The target is a bacterial protein containing a HicB-like antitoxin domain, of the kind found in toxin-antitoxin systems. Its site spans a helical face, a stretch of sheet where acidic and hydrophobic side chains lie side by side, and the adjoining loops.

Target sequence: MHLTIEIEQEEDGRWLTEVPEIPGVMAYGKHREEAILKVQILTLRVLADKLEHGEVPFDVDTLFSVAAMGLN

The binder is a 118-residue nanobody, starting from: EVQLVESGGGLVQAGGSLRLSCAASGFTLRYSNMGWYRQAPGKQRVVVASIFTFGVTLYPDSVKGRFTISRDNAKNTVYLQMNSLKPEDTAVYYCAKRESMRSETYHWGQGTQVTVSS

Folding the sequences together gives this model.
């Protein structure tokens, strides 16, 4: 799973970030670094919330491997 | 498909209150960035309230403290509570879903007229 952060500065000086692969994931920050951090946190929160509600986001299965503790 | 239907507009005297509703369909409101916009005759459409995922809200100074955006995810409805209305609040009010940070990726409702008489 590869996620993109898009960023731009609005006319009032605020920074807006978005992860376009996950609709609705946008955040404002006073500075670039703050906006990037906020959108990263929001991404993780949205993914967690979707999993809890049974709305499996595309490609989530590629993030994990299930490793059973082996018995020979 | 995304559909947004505004209601609750009308004529109200200055100092009064009005509550607008936006019934949404075709998408999950919980993860959506929504807003209320207004357009007075001959003027640009401008934002008056925004609500983001997990309930973060933003208001321009012109309405801050007077307008409140909220949502009810169970009813798939966004609200705008407008208090202490002024004649300059007279406009068509639009509900919008913001798809991306690019300006042309909005879904708009048909609008509801709000008229504030002095």
């Amino acid at each position: 799973m590869h996620l993109t952060i898009e960023i731009e500065q609005e006319e009032d000086g605020r920074w807006l970030t978005e992860v376009p692969e996950i609709p609705g994931v946008m955040a404002y920050g006073k500075h670039r670094e703050e906006a990037i951090l906020k959108v990263q946190i929001l991404t993780l929160r949205v993914l967690a919330d979707k999993l809890e509600h049974g709305e499996v986001p595309f490609d989530v299965d590629t993030l994990f491997s299930v490793a059973a503790m082996g018995l020979n | 498909e995304v559909q947004l239907v505004e209601s609750g507009g009308g004529l109200v005297q200055a100092g009064g209150s009005l509550r607008l509703s936006c019934a949404a369909s075709g998408f999950t409101l919980r993860y959506s960035n929504m807003g209320w916009y207004r357009q007075a005759p001959g003027k640009q459409r401008v934002v008056v309230a925004s609500i983001f995922t997990f309930g973060v809200t933003l208001y321009p100074d012109s309405v801050k403290g007077r307008f409140t955006i909220s949502r009810d995810n169970a009813k798939n409805t966004v609200y705008l509570q407008m208090n202490s209305l002024k004649p300059e609040d007279t406009a068509v009010y639009y509900c919008a879903k913001r798809e991306s940070m690019r300006s042309e990726t909005y879904h708009w409702g048909q609008g509801t007229q709000v008229t504030v008489s002095s």

Nothing here comes from experiment: structures and outcomes alike are computed. Numbering runs sequentially along each chain, not by an antibody scheme. Each mutant is built on the working design, the best binder so far, and judged against it.

R98V replaces a CDR3 arginine that forms a salt bridge with target Glu10 and rests against target Met26. The predicted binding call is a loss. The mutant has no reliable pose, but valine is short and uncharged, so the missing salt bridge is a plausible cause.

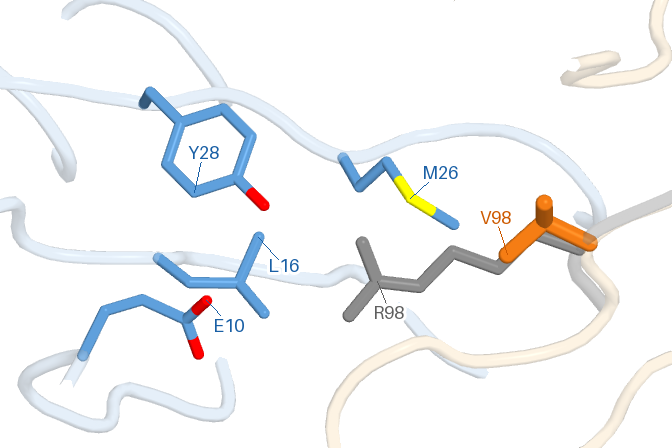
R98V beside target Glu10, Leu16, Met26 and Tyr28, with the old side chain gray, the new one orange and target residues blue. These views use one predicted model apiece and draw its polar contacts as dashes; the text counts only contacts that most of the models share.

R30G+F52I+R98K alters all three binding loops: Arg30 in CDR1 touches target His53, Phe52 in CDR2 lies against target Tyr28, and Arg98 pairs with target Glu10. With these swaps, engagement will likely be impaired. The model cannot place the mutant confidently. Keeping a positive charge at 98 is not enough in this combination, though any of the swaps could be responsible.

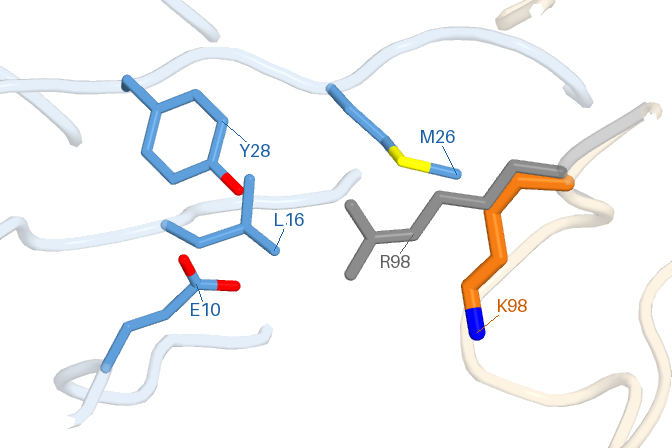
R98K, overlaid on the earlier pose, with target Glu10, Leu16, Met26 and Tyr28.

R98L+M101H changes Arg98 along with CDR3's Met101, which contacts target Glu6, Ile7, Leu16 and Glu18 and makes a backbone hydrogen bond to Glu18. Per the model, binding moves downward. No dependable pose emerges; the lost charge may matter, as may trading flexible methionine for a polar ring.

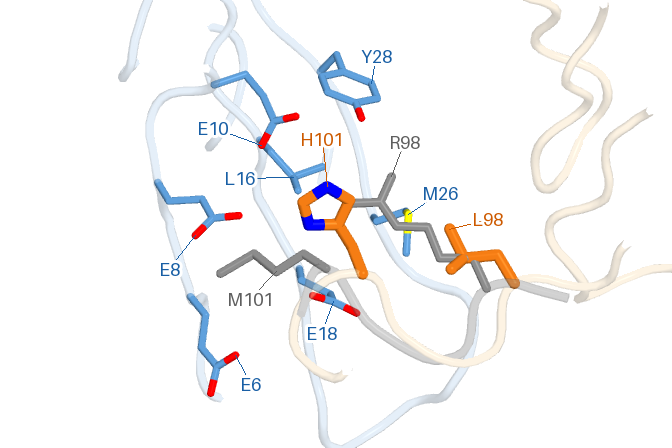
R98L+M101H near target Glu6, Glu10, Leu16, Glu18 and Met26.

Y31L+S103R replaces CDR1's Tyr31, which lies against target Val46, Asp49 and Lys50 and hydrogen-bonds to Asp49, and CDR3's Ser103, which has no stable contact. The predicted call is a gain, and this becomes the working design. Leu31 touches target Lys50, while Arg103 finds no steady partner. Elsewhere, Arg98 gains a hydrogen bond to target Tyr28, Thr53 lets go of target Gly24 and Leu42, and Met101 leaves target Ile7. A smaller residue at 31 may let the binder settle differently, but neither swap is tested alone.

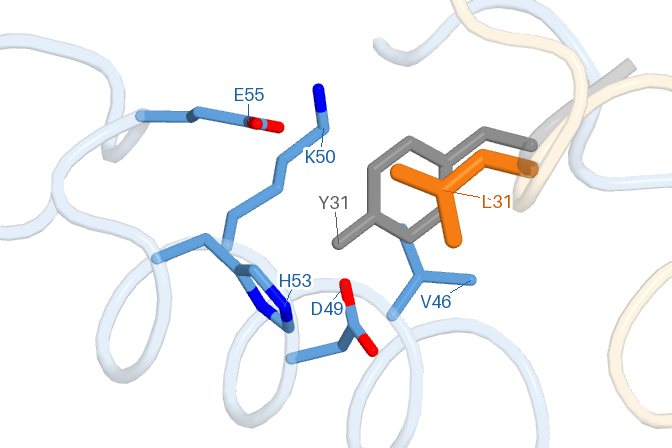
Y31L with target Val46, Asp49, Lys50, His53 and Glu55.

F54T+S100G removes CDR2's Phe54 from its seat on target Leu42, Arg45, Val46 and Asp49, and trims CDR3's Ser100, which grazes target Glu18 and Met26. If the binder takes on both, engagement will likely be severely impaired. The pose is uncertain. Threonine probably covers the helix poorly compared with a phenyl ring, and glycine may loosen CDR3.

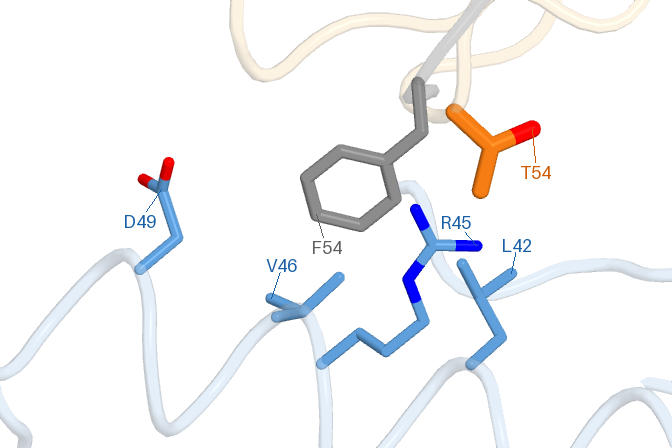
F54T, overlaid on the earlier pose, with target Leu42, Arg45, Val46 and Asp49.

E99L+R102Q changes two CDR3 residues: Glu99 brushes target Glu18, Gly24 and Met26, and Arg102 has no lasting contact. Modelled binding moves downward. Leu99 only skims target Glu18 and Met26, Gln102 stays unengaged, and Met101 picks up target Thr17. These contacts do not explain the loss.

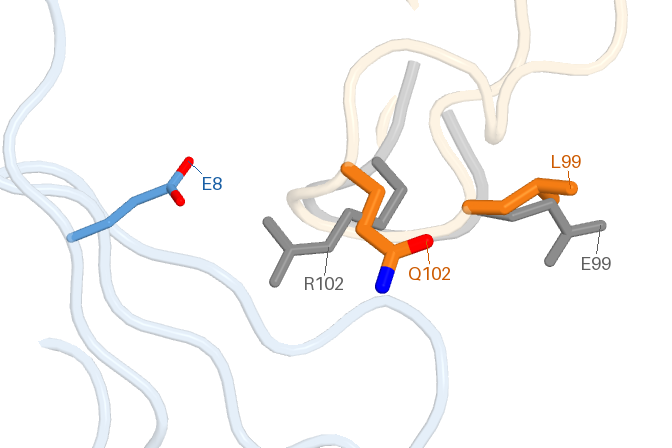
E99L+R102Q with target Glu8.

L58I reshapes a CDR2 leucine that leans on target Tyr28. The computed call is essentially no change, so the working design stays. Ile58 keeps that contact, and Met101 regains target Ile7. Either aliphatic shape seems to serve.

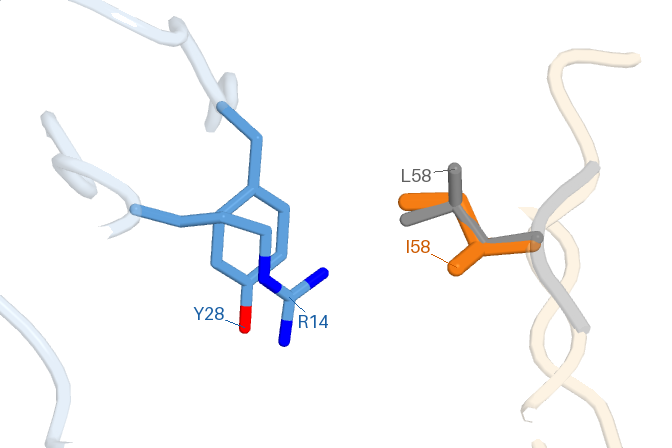
L58I beside target Arg14 and Tyr28.

R98L+S100M+M101D replaces Arg98, now engaging target Glu10, Met26 and Tyr28, the lightly involved Ser100, and Met101, now lying on target Glu8, Leu16 and Glu18. Engagement is expected to be greatly impaired. There is no trustworthy pose, but aspartate among the target's glutamates would invite repulsion, compounded by the loss of arginine's charge.

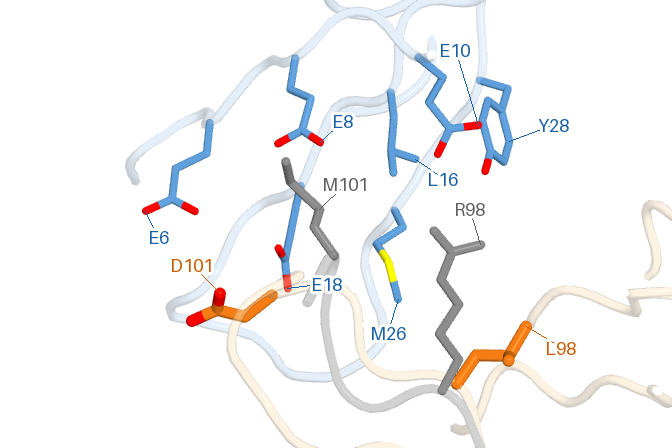
R98L+M101D, overlaid on the earlier pose, with target Glu6, Glu8, Glu10, Leu16 and Glu18.

S100A takes the hydroxyl from the serine at the edge of target Glu18 and Met26. Per the model, binding moves neither up nor down to any real extent, and the swap is not kept. Ala100 makes the same glancing contacts, while Met101 adds target Ile7 and Thr17. The hydroxyl appears dispensable in this pose.

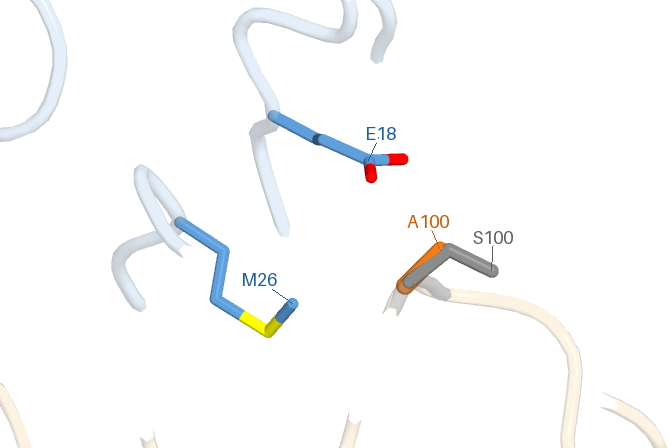
S100A beside target Glu18 and Met26.

R30N+R98N removes two arginines. In the working design, Arg30 touches target His53 and forms salt bridges with target Asp49 and Glu55, while Arg98 pairs with target Glu10. The predicted call is a large loss. The binder cannot be placed with confidence; neutral, shorter asparagines presumably forfeit charge pairing at both helix and sheet.

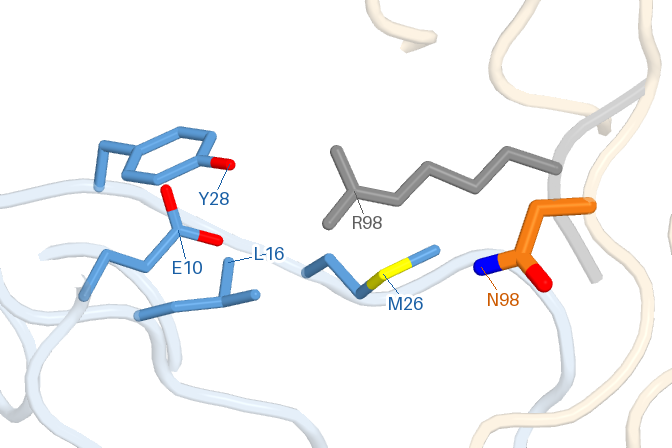
R98N, overlaid on the earlier pose, with target Glu10, Leu16, Met26 and Tyr28.

R98L+E99V+S100A makes a run of CDR3 nonpolar, covering Arg98's link to target Glu10 and the faint contacts of Glu99 and Ser100 around target Glu18 and Met26. Engagement is predicted to be badly impaired, and no clear pose results. Since S100A alone is neutral, suspicion falls on the swaps at 98 and 99.

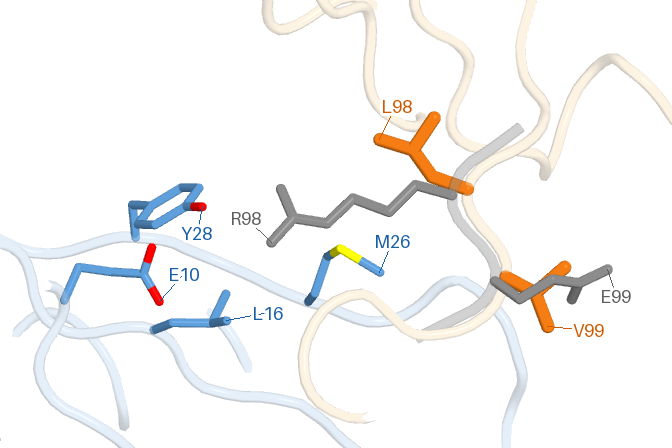
R98L+E99V with target Glu10, Leu16, Met26 and Tyr28.

R30Q+L31D changes Arg30, the partner of target Asp49 and Glu55, and Leu31, which sits against target Lys50. Modelled binding moves sharply downward. The geometry is unresolved, but removing a positive charge and adding a negative one probably suits this acidic neighbourhood poorly.

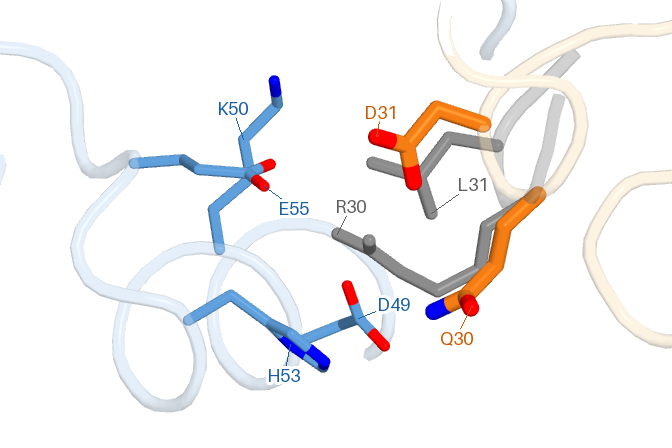
R30Q+L31D, overlaid on the earlier pose, with target Asp49, Lys50, His53 and Glu55.

L31M+F52L exchanges the hydrophobic residues that touch target Lys50 and Tyr28, respectively. The computed call is a large loss. Without a reliable pose the cause stays open, though hydrophobic character alone seems insufficient at one or both positions.

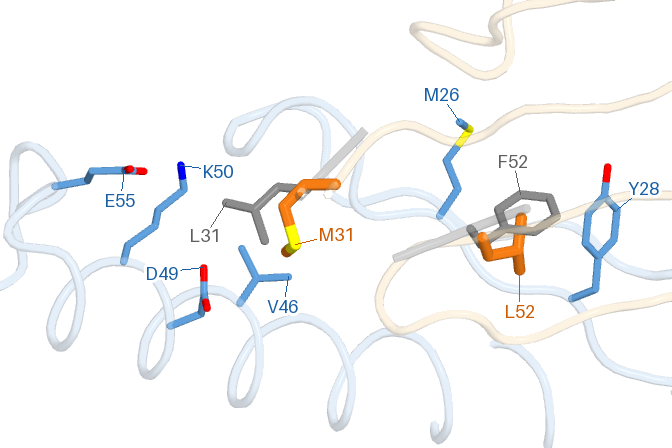
L31M+F52L with target Met26, Tyr28, Val46, Asp49 and Lys50.

N33P+L58Y+E99L alters CDR1's Asn33, which hydrogen-bonds to the backbone of target Gly24 and touches target Met26, along with Leu58 on target Tyr28 and the peripheral Glu99. With these swaps, engagement will likely be impaired. Pro33 touches target Gly24 without the hydrogen bond, Tyr58 lies on target Arg14 instead of Tyr28, and Leu99 remains marginal. Arg30 gains a hydrogen bond to target His53, and Thr53 and Met101 recover target Leu42 and Ile7, respectively. Proline's inability to donate a hydrogen bond is one possible cost.

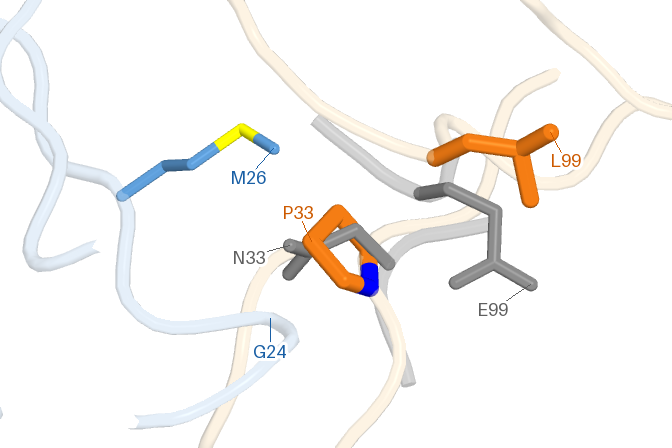
N33P+E99L beside target Gly24 and Met26.

N33Q lengthens the amide side chain that bonds to target Gly24 by one methylene. Per the model, binding moves downward. Gln33 hydrogen-bonds to the backbone of both target Gly24 and Met26 and still rests on Met26, so the contacts offer no clear explanation. The longer chain may cost more to hold in place.

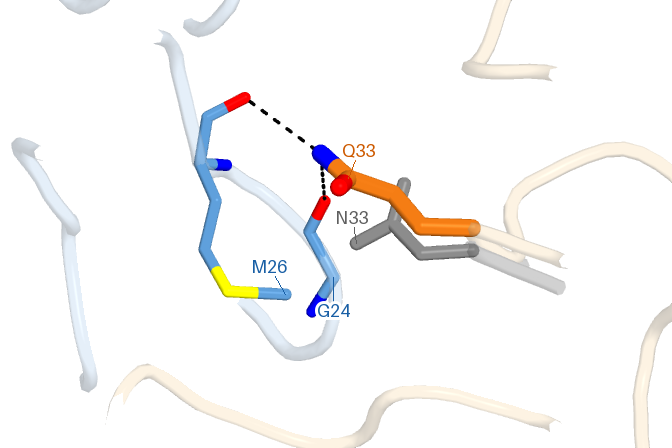
N33Q beside target Gly24 and Met26.

F54W enlarges the ring seated on target Leu42, Arg45, Val46 and Asp49. The predicted call is a large loss, with no convincing pose. This single swap shows that the position is sensitive, probably because the bulkier indole does not fit where phenylalanine does.

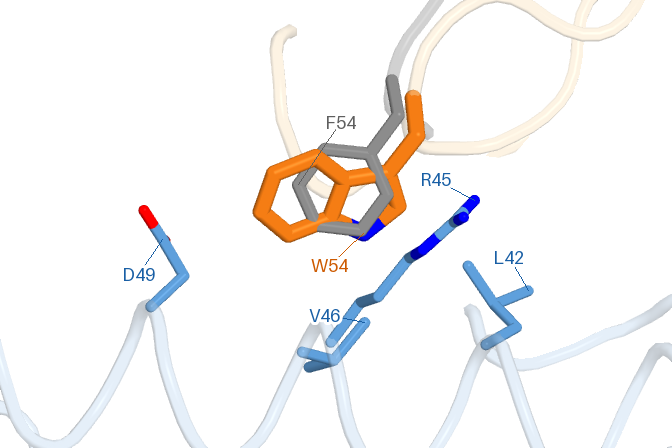
F54W with target Leu42, Arg45, Val46 and Asp49.

S100H+M101L replaces Ser100, close to target Glu18 and Met26, and Met101, on target Glu8, Leu16 and Glu18. Engagement is expected to be impaired. Placement is uncertain; histidine may crowd the loop, or branched leucine may fit the sheet less well than methionine.

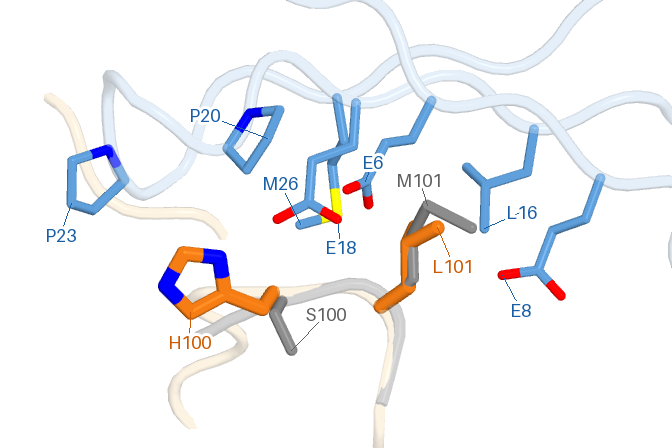
S100H+M101L with target Glu8, Leu16, Glu18, Pro20, Pro23 and Met26.

R102L puts leucine in place of the CDR3 arginine that lacks a steady target partner. Modelled binding moves strongly upward, and this becomes the working design. Leu102 lies across target Glu6, Ile7, Glu8, Leu16 and Glu18, with a backbone hydrogen bond to Glu18, much as Met101 does in earlier poses. Phe52 gains target Met26, Thr53 target Leu42, and Glu99 target Pro23, while Arg98 loses its contacts with target Glu10, Met26 and Tyr28. CDR3 seems to shift so that leucine can cover target Leu16 and the aliphatic stems of the nearby glutamates. Glutamine at 102, tried alongside E99L, makes no such contact, which suggests that the hydrophobic side chain matters more than the removal of arginine.

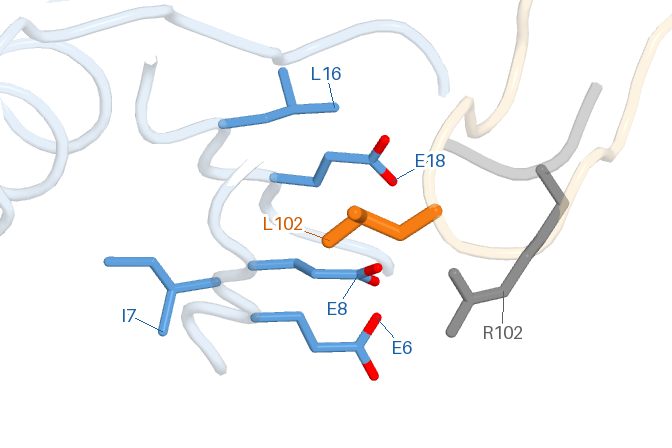
R102L with target Glu6, Ile7, Glu8, Leu16 and Glu18.

F52D+V56S+E99L changes Phe52, now on target Met26 and Tyr28; CDR2's Val56, which has no stable contact; and Glu99, which touches target Pro23 and shares a backbone-to-backbone hydrogen bond with target Gly24. The predicted call is a gain, and the swaps are carried forward. Asp52 and Ser56 have no steady partners, and Leu99 keeps the backbone bond. In CDR1, Thr28 gains a hydrogen bond to target Asp49, Leu31 trades target Lys50 for Leu42, and Arg30 releases target His53 and Glu55. The benefit may come from this reseating along the helix, but no single swap can be credited.

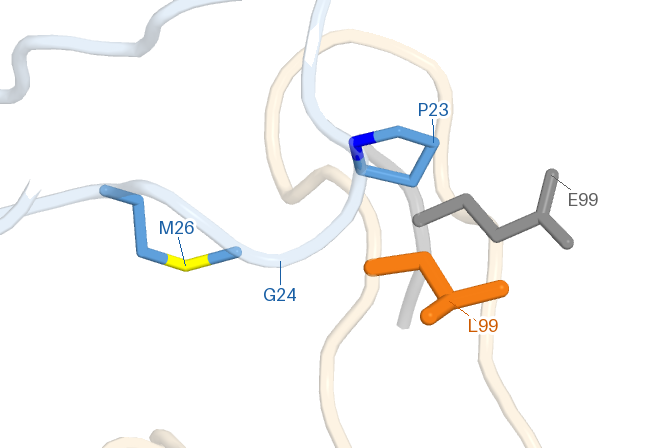
E99L beside target Pro23, Gly24 and Met26.

The best design overall carries Y31L+F52D+V56S+E99L+R102L+S103R. It is predicted to bind far better than the start, and its interface is modelled with confidence.

Its sequence is: EVQLVESGGGLVQAGGSLRLSCAASGFTLRLSNMGWYRQAPGKQRVVVASIDTFGSTLYPDSVKGRFTISRDNAKNTVYLQMNSLKPEDTAVYYCAKRLSMLRETYHWGQGTQVTVSS

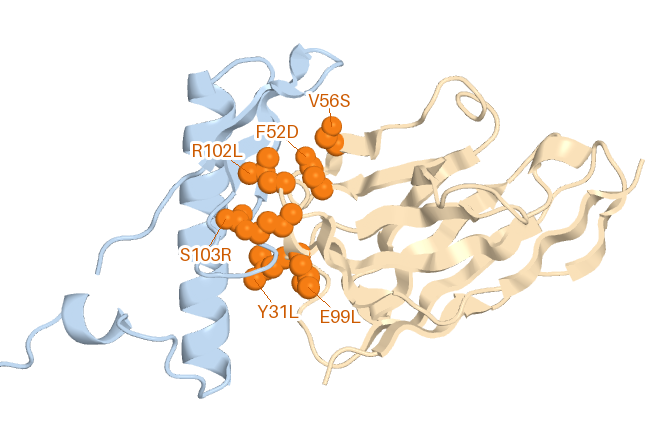
The whole final complex, with the target pale blue, the binder pale orange and side chains that differ from the start as orange spheres.

The predictions favor a binder that covers hydrophobic patches on both sheet and helix, with positive charges reaching nearby acids. On the sheet, the clearest preference is leucine at 102, over target Glu8, Leu16 and Glu18. Ser100 and the backbones of Met101 and Leu102 hydrogen-bond to target Glu18, and Arg103 forms a salt bridge with target Glu6. Asn33, Arg98 and Met101 gather around target Met26, with asparagine preferred to glutamine at 33, and the backbone of Leu99 holds target Gly24.

On the helix, the favored arrangement has Leu31 over target Leu42, Arg45, Val46 and Asp49, Thr53 on target Leu42, and Phe54 now against target Lys38 and Ile41. Thr28 offers a hydrogen bond and Arg30 a salt bridge to target Asp49. Position 52 need not be aromatic in this arrangement, and earlier poses tolerate isoleucine at 58 and alanine at 100.

The predictions argue against tryptophan at 54 and, from combined swaps only, against threonine there, acidic residues at 31 or 101, and replacing Arg30. Every mutant lacking Arg98 fares worse, although its salt bridge with target Glu10 is absent from the best design. Most of these cautions come from before the loops shift, so they are less certain for the final pose.